# Supplementary Note: Sequential Mutations in a Nanobody Modeled Against a MafI Family Immunity Protein

The surface covered by the binder is a helical face of the target, a MafI family immunity protein from *Mucilaginibacter myungsuensis*. Its center is greasy, lined with leucine, isoleucine, valine, methionine and phenylalanine, while lysine, arginine, aspartate and glutamate supply charge around it. The binder is a nanobody that reaches this face with its three CDR loops. None of the molecules described here has been made or assayed: the structures and the binding effects alike are computed predictions.

Residues are numbered sequentially along each chain. Each variant is built on the incumbent, the best design so far.

Target sequence: MSYVRNTKVVDDQIMRLLIAAEFLGVSGKEVDSFKEYLEYNETEIAFDFVVNRLYNNNIEISPDVYRLICNISGLLALSNSEYDFIRELIRDDNKIPEPVKLGITKLIGSLDQPRPTDMDL

Starting nanobody sequence: QVQLQESGGGSVQAGGSLRLSCVASGSSIWRYVLDWYRQAPGKQRELVAGIDFTGDTNYGDFVKGRFTISRDNAKNTVYLQMDSLKPEDTAVYYCAAEDVLNPDNEPDYWGHGTQVTVSS

Predicted structure:
Amino acid sequence: MSYVRNTKVVDDQIMRLLIAAEFLGVSGKEVDSFKEYLEYNETEIAFDFVVNRLYNNNIEISPDVYRLICNISGLLALSNSEYDFIRELIRDDNKIPEPVKLGITKLIGSLDQPRPTDMDL
Amino acid sequence: QVQLQESGGGSVQAGGSLRLSCVASGSSIWRYVLDWYRQAPGKQRELVAGIDFTGDTNYGDFVKGRFTISRDNAKNTVYLQMDSLKPEDTAVYYCAAEDVLNPDNEPDYWGHGTQVTVSS
């Protein structure tokens, strides 16, 4: 159970995902409720809720958001298949409006396309 | 949309302390970069302190360790603790919130301001 290691790091990454999710169309009320789980150290629950909300509402994501999800899964030591279903929502990078790409890049920072180690395996 | 309301300003003698509060409504502040700005008569508005959604802080050079920004997301409030106040700190202090996804990197929401007056 390694989800408690780097709690600050994984919580920060989930907060970035929550902000991205709201930008992409998840309601602010729902995002606030998911954030509350982080305040109670329910980190995996918060992550599960936001990823499932993206999927259930058919909210398209960018490759950068997908990589963020993969990185969080790795930090939580989740199996690489647990969230494979989210790949259906990935929109081609060249079809994403430029203001959206810039906003997501600013939010996530320059994630040097990290090689997902634990999530993909 | 978030609305910001400052309080805690007032008059104090040099060397004294004040604590400013800024309460937000309409949206939860945890997602914003929160700032304090100030504007003295005849001067441009200047950044005093900022705190991002991860808790990282930054300060204007003139602060020199005298002020501390903090946030309490549960109370939807941001604070500025001002210690060792000087007459040159006299200004209207503004709370501001910045949406990190907005490409212009400037505050999107502003409070109405609260007056701080430091007498020598």

In the starting model, binder W30 and R31 (CDR1) lie over target I19 and engage target D32, and R31 also pairs with target E22. Binder F53 and T54 (CDR2) cover the stretch from target K8 to I19. In CDR3, binder L101 fills a greasy patch around target F23 and L107, while its neighbors gather around target K106.

## 1. F53->Q + T54->Y + V100->R

Binding affinity following F53->Q + T54->Y + V100->R turns out far lower in the prediction, so the starting design remains the incumbent. Binder F53 packs against target M15, R16, I19 and L107; T54 rests on target D12 and hydrogen-bonds through its backbone to target K8; V100 makes a backbone hydrogen bond to target K106. The variant yields no reliable binding arrangement. A likely contributor is polar Q53 replacing an aromatic ring on a greasy surface, though the three mutations are not separated.

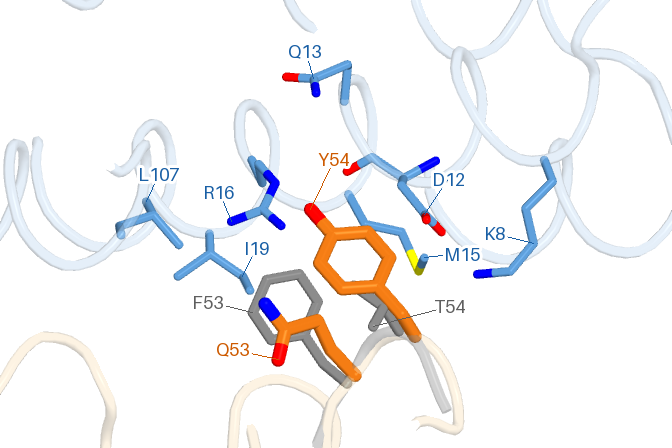
F53->Q and T54->Y, laid onto the earlier design's pose, near target K8, D12, M15, R16, I19 and L107; old side chains are gray, new ones orange and target residues blue. Throughout, dashed lines are the polar contacts of just the one model drawn; only those that persist from model to model count as bonds in the text.

## 2. W30->Q + F53->Y + N105->T

Against the target, the W30->Q + F53->Y + N105->T variant is predicted to perform far worse than the incumbent, which stays in place. Binder W30 in CDR1 spans target M15, L18, I19, V31 and K35 and hydrogen-bonds to target D32. F53 covers target M15, R16, I19 and L107, and N105 in CDR3 hydrogen-bonds to target K106. None of these contacts can be placed with confidence afterward. Losing the broad aromatic surface of W30 plausibly matters, but the shared trial cannot prove it.

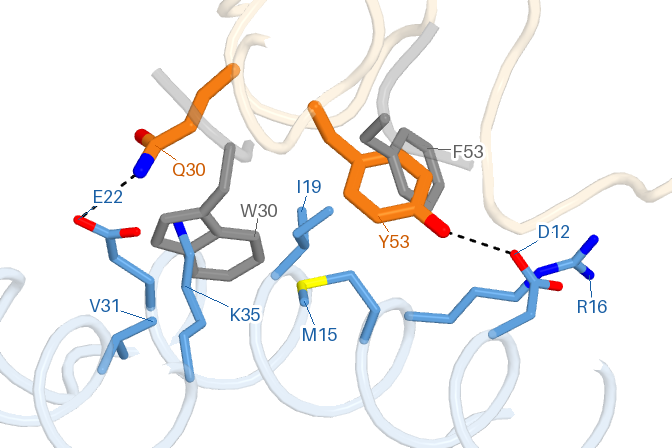
W30->Q and F53->Y near target M15, R16, I19, V31 and K35.

## 3. S28->K + R31->K + L101->I

Modeling suggests that, upon S28->K + R31->K + L101->I, the binder retains roughly its affinity for the target; the incumbent is unchanged. In CDR1, K28 trades a hydrogen bond to target D32 for packing against it, and K31 keeps the salt bridges to target E22 and D32. In CDR3, I101 gives up target I19 and gains I104, still touching target F23, G103 and L107. Binder D104 adds a backbone hydrogen bond to target K106. The even result probably reflects conserved character: positive charge at 31, a branched greasy side chain at 101.

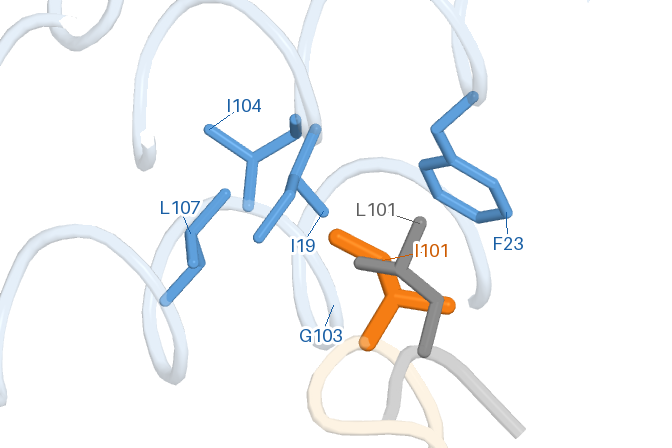
L101->I near target I19, F23, G103, I104 and L107.

## 4. F53->M + T54->Y + E98->D

F53->M + T54->Y + E98->D, compared with the incumbent, is predicted to reduce affinity for the target sharply, and the starting design is kept. M53 is greasy but lacks the ring that covers target M15, R16, I19 and L107. Y54 is much bulkier than the threonine beside target D12, and D98 is shorter than the CDR3 glutamate that forms a salt bridge with target K106. No dependable interface emerges. Altered side-chain size is a reasonable suspect at all three positions, with no way to divide the blame.

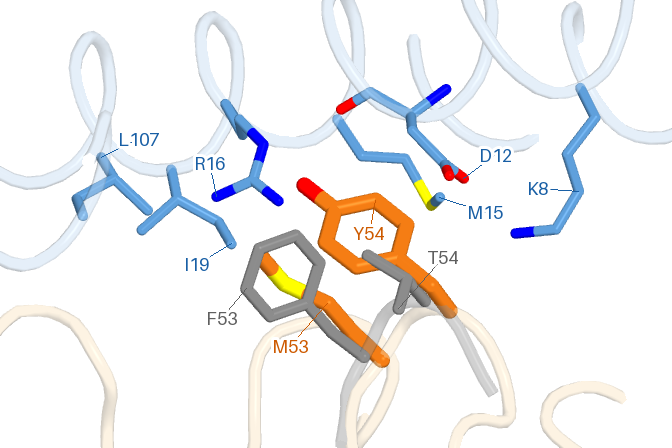
F53->M and T54->Y, laid onto the earlier design's pose, near target K8, D12, M15, R16, I19 and L107.

## 5. G55->D + L101->V + P103->V

Binding affinity following G55->D + L101->V + P103->V turns out far higher in the prediction, and this variant becomes the incumbent. In CDR3, V101 releases target I19 but keeps F23, G103 and L107. V103 packs against target L102, where P103 has no steady contact. In CDR2, position 55 has no steady target contact before or after. The added greasy contact from V103 may help, but the trial does not isolate it from the other two mutations.

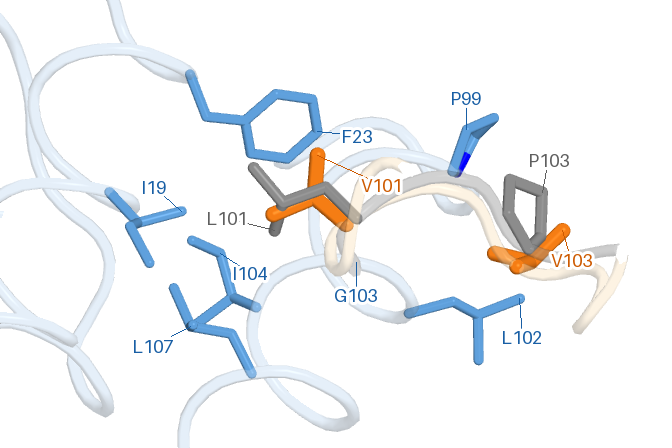
L101->V and P103->V near target I19, F23, L102, G103 and L107.

## 6. V100->A

Against the target, the V100->A variant is predicted to perform better than the incumbent, and it is carried forward. In the incumbent, V100 in CDR3 packs against target I19. The smaller A100 only grazes target I19, K106 and L107, and binder F53 loses its contact with target M15. The contacts therefore shrink while the prediction improves, so they do not explain the gain. As a lone mutation, however, V100->A can be credited with it.

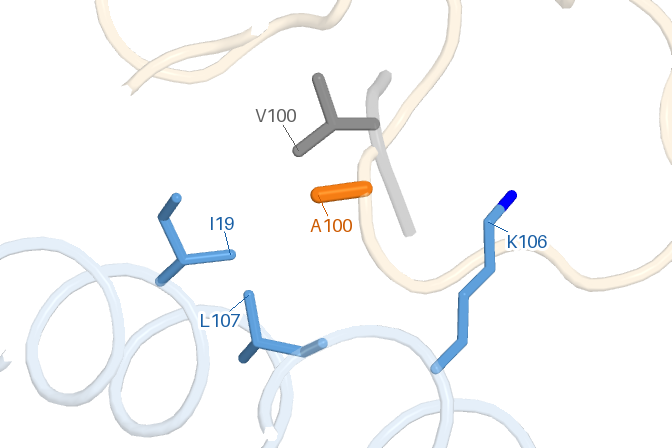
V100->A near target I19, K106 and L107.

## 7. F53->L + V101->A + V103->T

Modeling suggests that, upon F53->L + V101->A + V103->T, the binder loses much of its affinity for the target; the incumbent stands. Before the change, F53 packs against target R16, I19 and L107, V101 against target F23, G103 and L107, and V103 against target L102. No trustworthy pose follows. All three positions become smaller or more polar where the target is largely greasy, which is a plausible shared cause, though no single mutation can be singled out.

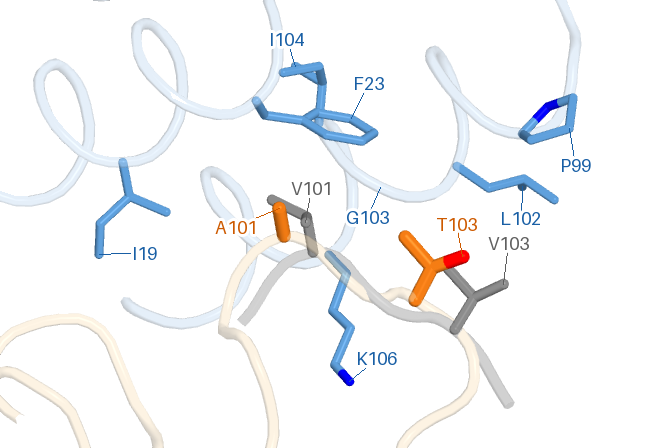
V101->A and V103->T, laid onto the earlier design's pose, near target I19, F23, L102, G103 and K106.

## 8. W30->N + D35->E + D52->E

W30->N + D35->E + D52->E, compared with the incumbent, is predicted to reduce affinity for the target severely, so the incumbent holds. Binder D35 and D52 have no steady target contact, and both mutations preserve negative charge. W30 is the residue at the interface, packed across target M15, L18, I19, V31 and K35 and hydrogen-bonded to target D32. Small, polar N30 cannot supply that aromatic surface, which probably accounts for part of the loss of a credible pose.

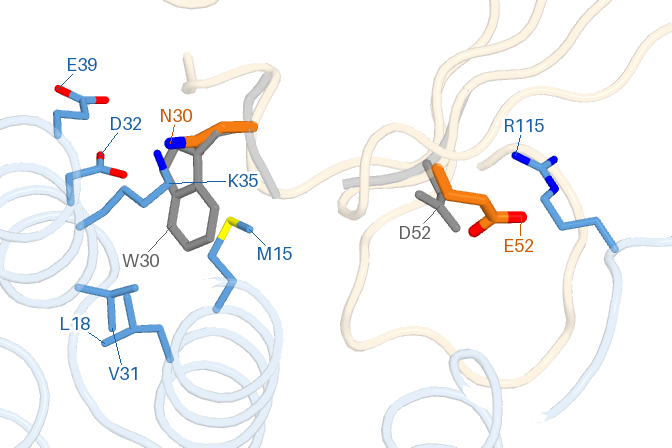
W30->N and D52->E, laid onto the earlier design's pose, near target M15, L18, V31, D32 and K35.

## 9. S28->D + R31->T + G50->Y

Binding affinity following S28->D + R31->T + G50->Y turns out far lower in the prediction, and the incumbent remains. R31 packs on target I19 and E22, forms salt bridges with target E22 and D32, and hydrogen-bonds to the backbone of target G28. S28 lies lightly against target D32, and G50 in CDR2 has no steady contact. The new interface cannot be modeled reliably. The mutations remove a positive charge and add a negative one near acidic target residues, a likely but unseparated penalty.

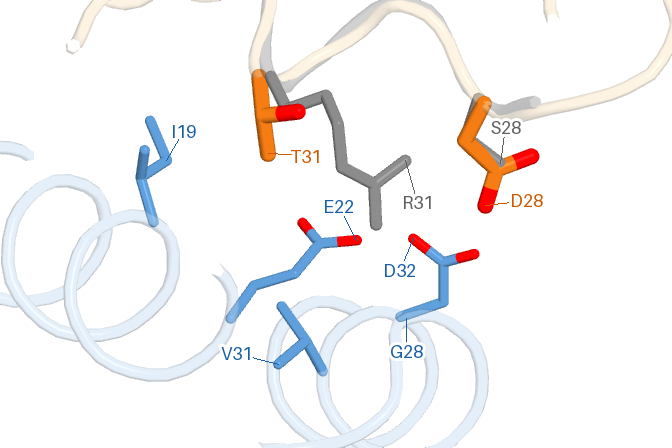
S28->D and R31->T, laid onto the earlier design's pose, near target I19, E22, G28, V31 and D32.

## 10. D52->T + D99->R + E106->V

Against the target, the D52->T + D99->R + E106->V variant is predicted to perform better than the incumbent, and it takes over that role. Positions 52 and 106 lack steady target contacts before and after, and position 99 in CDR3 brushes target K106 in both models. Elsewhere, binder F53 regains target M15 while W30 lets go of it. These small exchanges do not explain the improvement, nor does the trial show which mutation provides it.

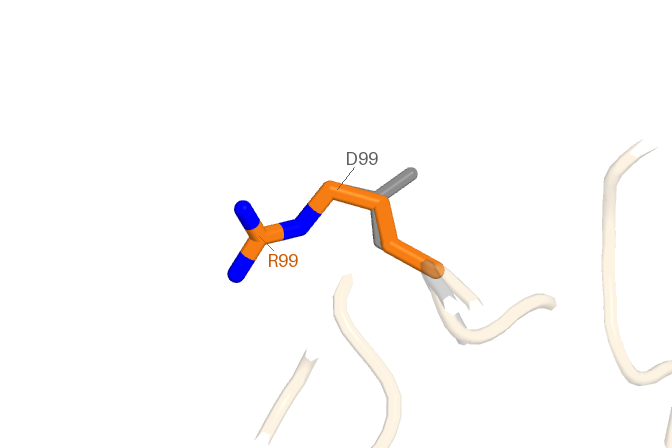
D99->R in CDR3, with no target residue close enough to be drawn.

## 11. R31->L + R99->K + A100->S

Modeling suggests that, upon R31->L + R99->K + A100->S, the binder loses a great deal of affinity for the target; the incumbent is retained. L31 cannot reproduce the salt bridges of R31 to target E22 and D32, or its hydrogen bond to the backbone of target G28. R99 only skims target K106, and A100 packs on target I19. With no firm pose for the variant, the missing charge at position 31 is the most apparent liability, but not an isolated one.

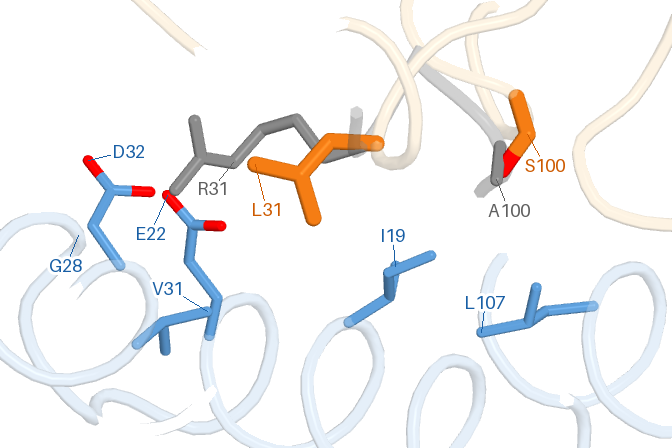
R31->L and A100->S near target I19, E22, G28, D32 and L107.

## 12. E98->I

E98->I, compared with the incumbent, is predicted to reduce affinity for the target drastically, leaving the incumbent as it was. E98 sits in CDR3 and forms a salt bridge with target K106. Isoleucine has no charge to offer that lysine, and the model no longer finds a convincing interface. Because nothing else changes, the predicted loss belongs to this mutation, and the missing salt bridge is its likeliest source.

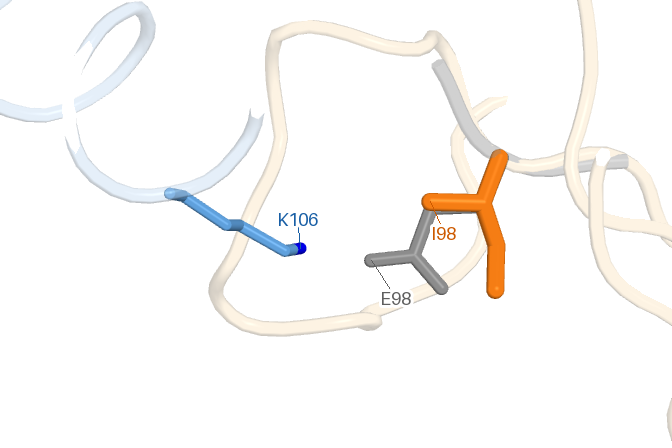
E98->I, laid onto the earlier design's pose, near target K106.

## 13. N105->D

Binding affinity following N105->D turns out about unchanged in the prediction, so the incumbent is kept. N105 in CDR3 only grazes target K106, whereas D105 forms a salt bridge with it. At the same time, binder F53 loses its packing on target M15. The new charge pairing may be offset by that loss, or may simply add little where E98 already pairs with the same lysine.

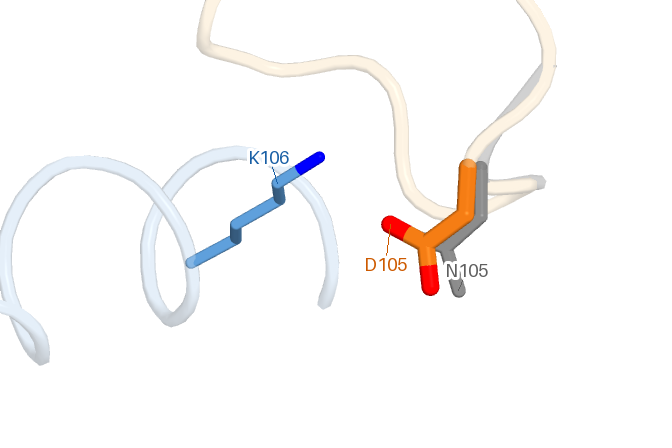
N105->D near target K106.

## 14. R99->F + V101->P + D104->N

Against the target, the R99->F + V101->P + D104->N variant is predicted to perform worse than the incumbent, which stays. F99 gains packing on target I19, E22 and F23. P101 gains target I19 and keeps F23 and G103, but loses L107. Position 104 has no steady contact in either model. The binder's pose shifts, and A100 leaves target I19. The new aromatic contacts evidently do not compensate in the prediction, perhaps because the rest of the interface is disturbed.

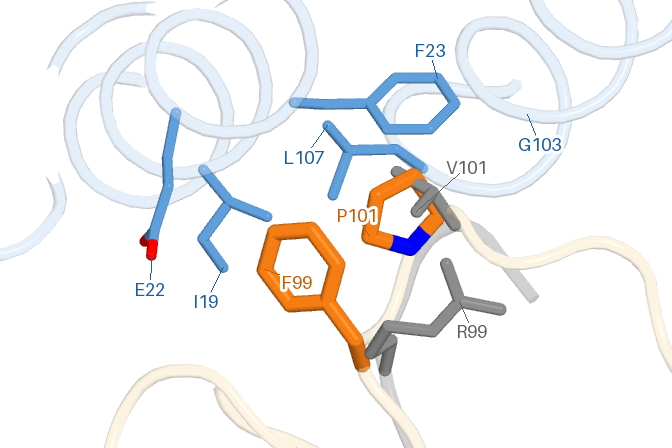
R99->F and V101->P near target I19, E22, F23, G103 and L107.

## 15. R99->Q

Modeling suggests that, upon R99->Q, the binder roughly retains its affinity for the target; the incumbent does not change. Like R99, Q99 merely skirts target K106. Around it, binder V103 gains packing on target K106, while R31 loses its hydrogen bond to the backbone of target G28 and F53 loses target M15. A positive charge at position 99 thus appears dispensable, consistent with its slight contact.

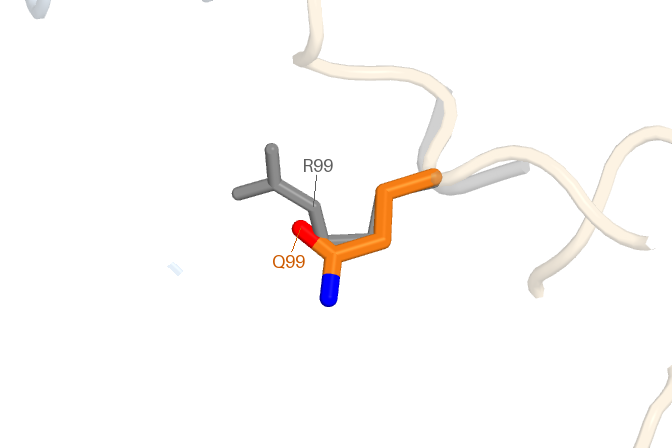
R99->Q in CDR3, with no target residue close enough to be drawn.

## 16. F53->Y + V101->S + N105->D

F53->Y + V101->S + N105->D, compared with the incumbent, is predicted to reduce affinity for the target greatly, and the incumbent is kept. Y53 retains target R16 and I19 and hydrogen-bonds to the backbone of target L107, but loses M15. S101 abandons target G103 and L107 for E22, keeping F23. D105 gains a salt bridge with target K106, yet T54 loses its backbone hydrogen bond to target K8. Since N105->D alone is about neutral, suspicion falls on the added polarity at 53 and 101, singly or together.

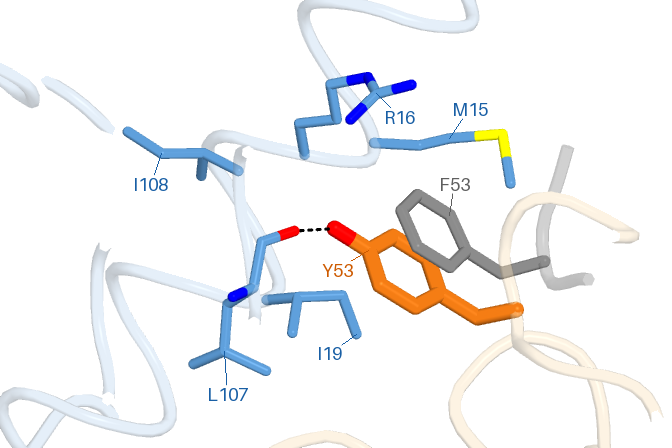
F53->Y near target M15, R16, I19, L107 and I108.

## 17. T54->D + V101->D + N102->Q

Binding affinity following T54->D + V101->D + N102->Q turns out far lower in the prediction, and the incumbent is not replaced. T54 packs on target D12 and makes a backbone hydrogen bond to target K8. V101 occupies the greasy patch of target F23, G103 and L107, and N102 makes a backbone hydrogen bond to target K106. The variant has no settled pose. A charged D101 in that greasy patch is a probable burden, though the three effects remain entangled.

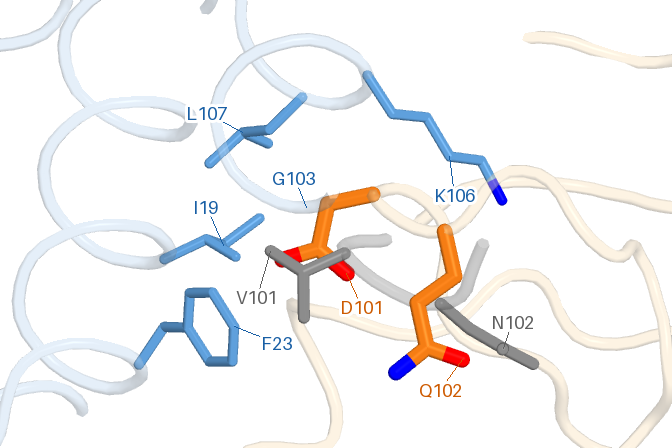
V101->D and N102->Q, laid onto the earlier design's pose, near target I19, F23, G103, K106 and L107.

## The best design and what this target wants

The best design overall is the variant from trial 10, predicted to bind far better than the starting nanobody. It combines D52->T, G55->D, D99->R, V100->A, L101->V, P103->V and E106->V.

Best nanobody sequence: QVQLQESGGGSVQAGGSLRLSCVASGSSIWRYVLDWYRQAPGKQRELVAGITFTDDTNYGDFVKGRFTISRDNAKNTVYLQMDSLKPEDTAVYYCAAERAVNVDNVPDYWGHGTQVTVSS

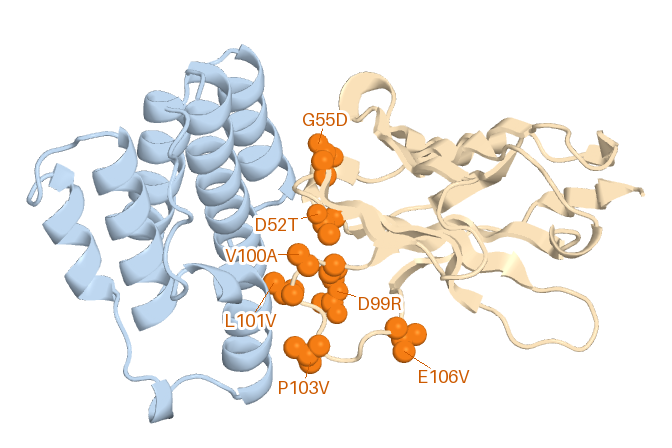
The whole final complex, with the target pale blue, the binder pale orange and the side chains that differ from the start shown as orange spheres.

The predictions favor a binder that covers the greasy helical face and answers the charges around it. At binder position 30, they favor tryptophan, which spans target L18, I19, V31 and K35; both polar replacements appear in variants that fare far worse. Position 31 wants a positive charge facing target E22 and D32: lysine is tolerated, while threonine and leucine appear only in failing combinations. At position 53, phenylalanine outlasts glutamine, tyrosine, methionine and leucine, though never in a single-mutation test.

In CDR3, the clearest requirement is glutamate at position 98, paired with target K106, since E98->I alone is predicted to be very costly. Position 100 favors small alanine over valine, for reasons the contacts leave open. Position 101 suits a branched greasy side chain against target F23, G103 and L107; alanine, proline, serine and aspartate all occur in losing variants. Valine at 103 adds contact with target L102 and belongs to a strongly improved combination. T54 and N102 contribute backbone hydrogen bonds, and their replacements never appear in a successful variant.

Positions 99 and 105 look more forgiving: glutamine at 99 and aspartate at 105 are each about neutral alone. What the predictions advise against is polarity in the greasy center, loss of positive charge opposite target E22 and D32, and loss of the negative charge at 98 that meets target K106.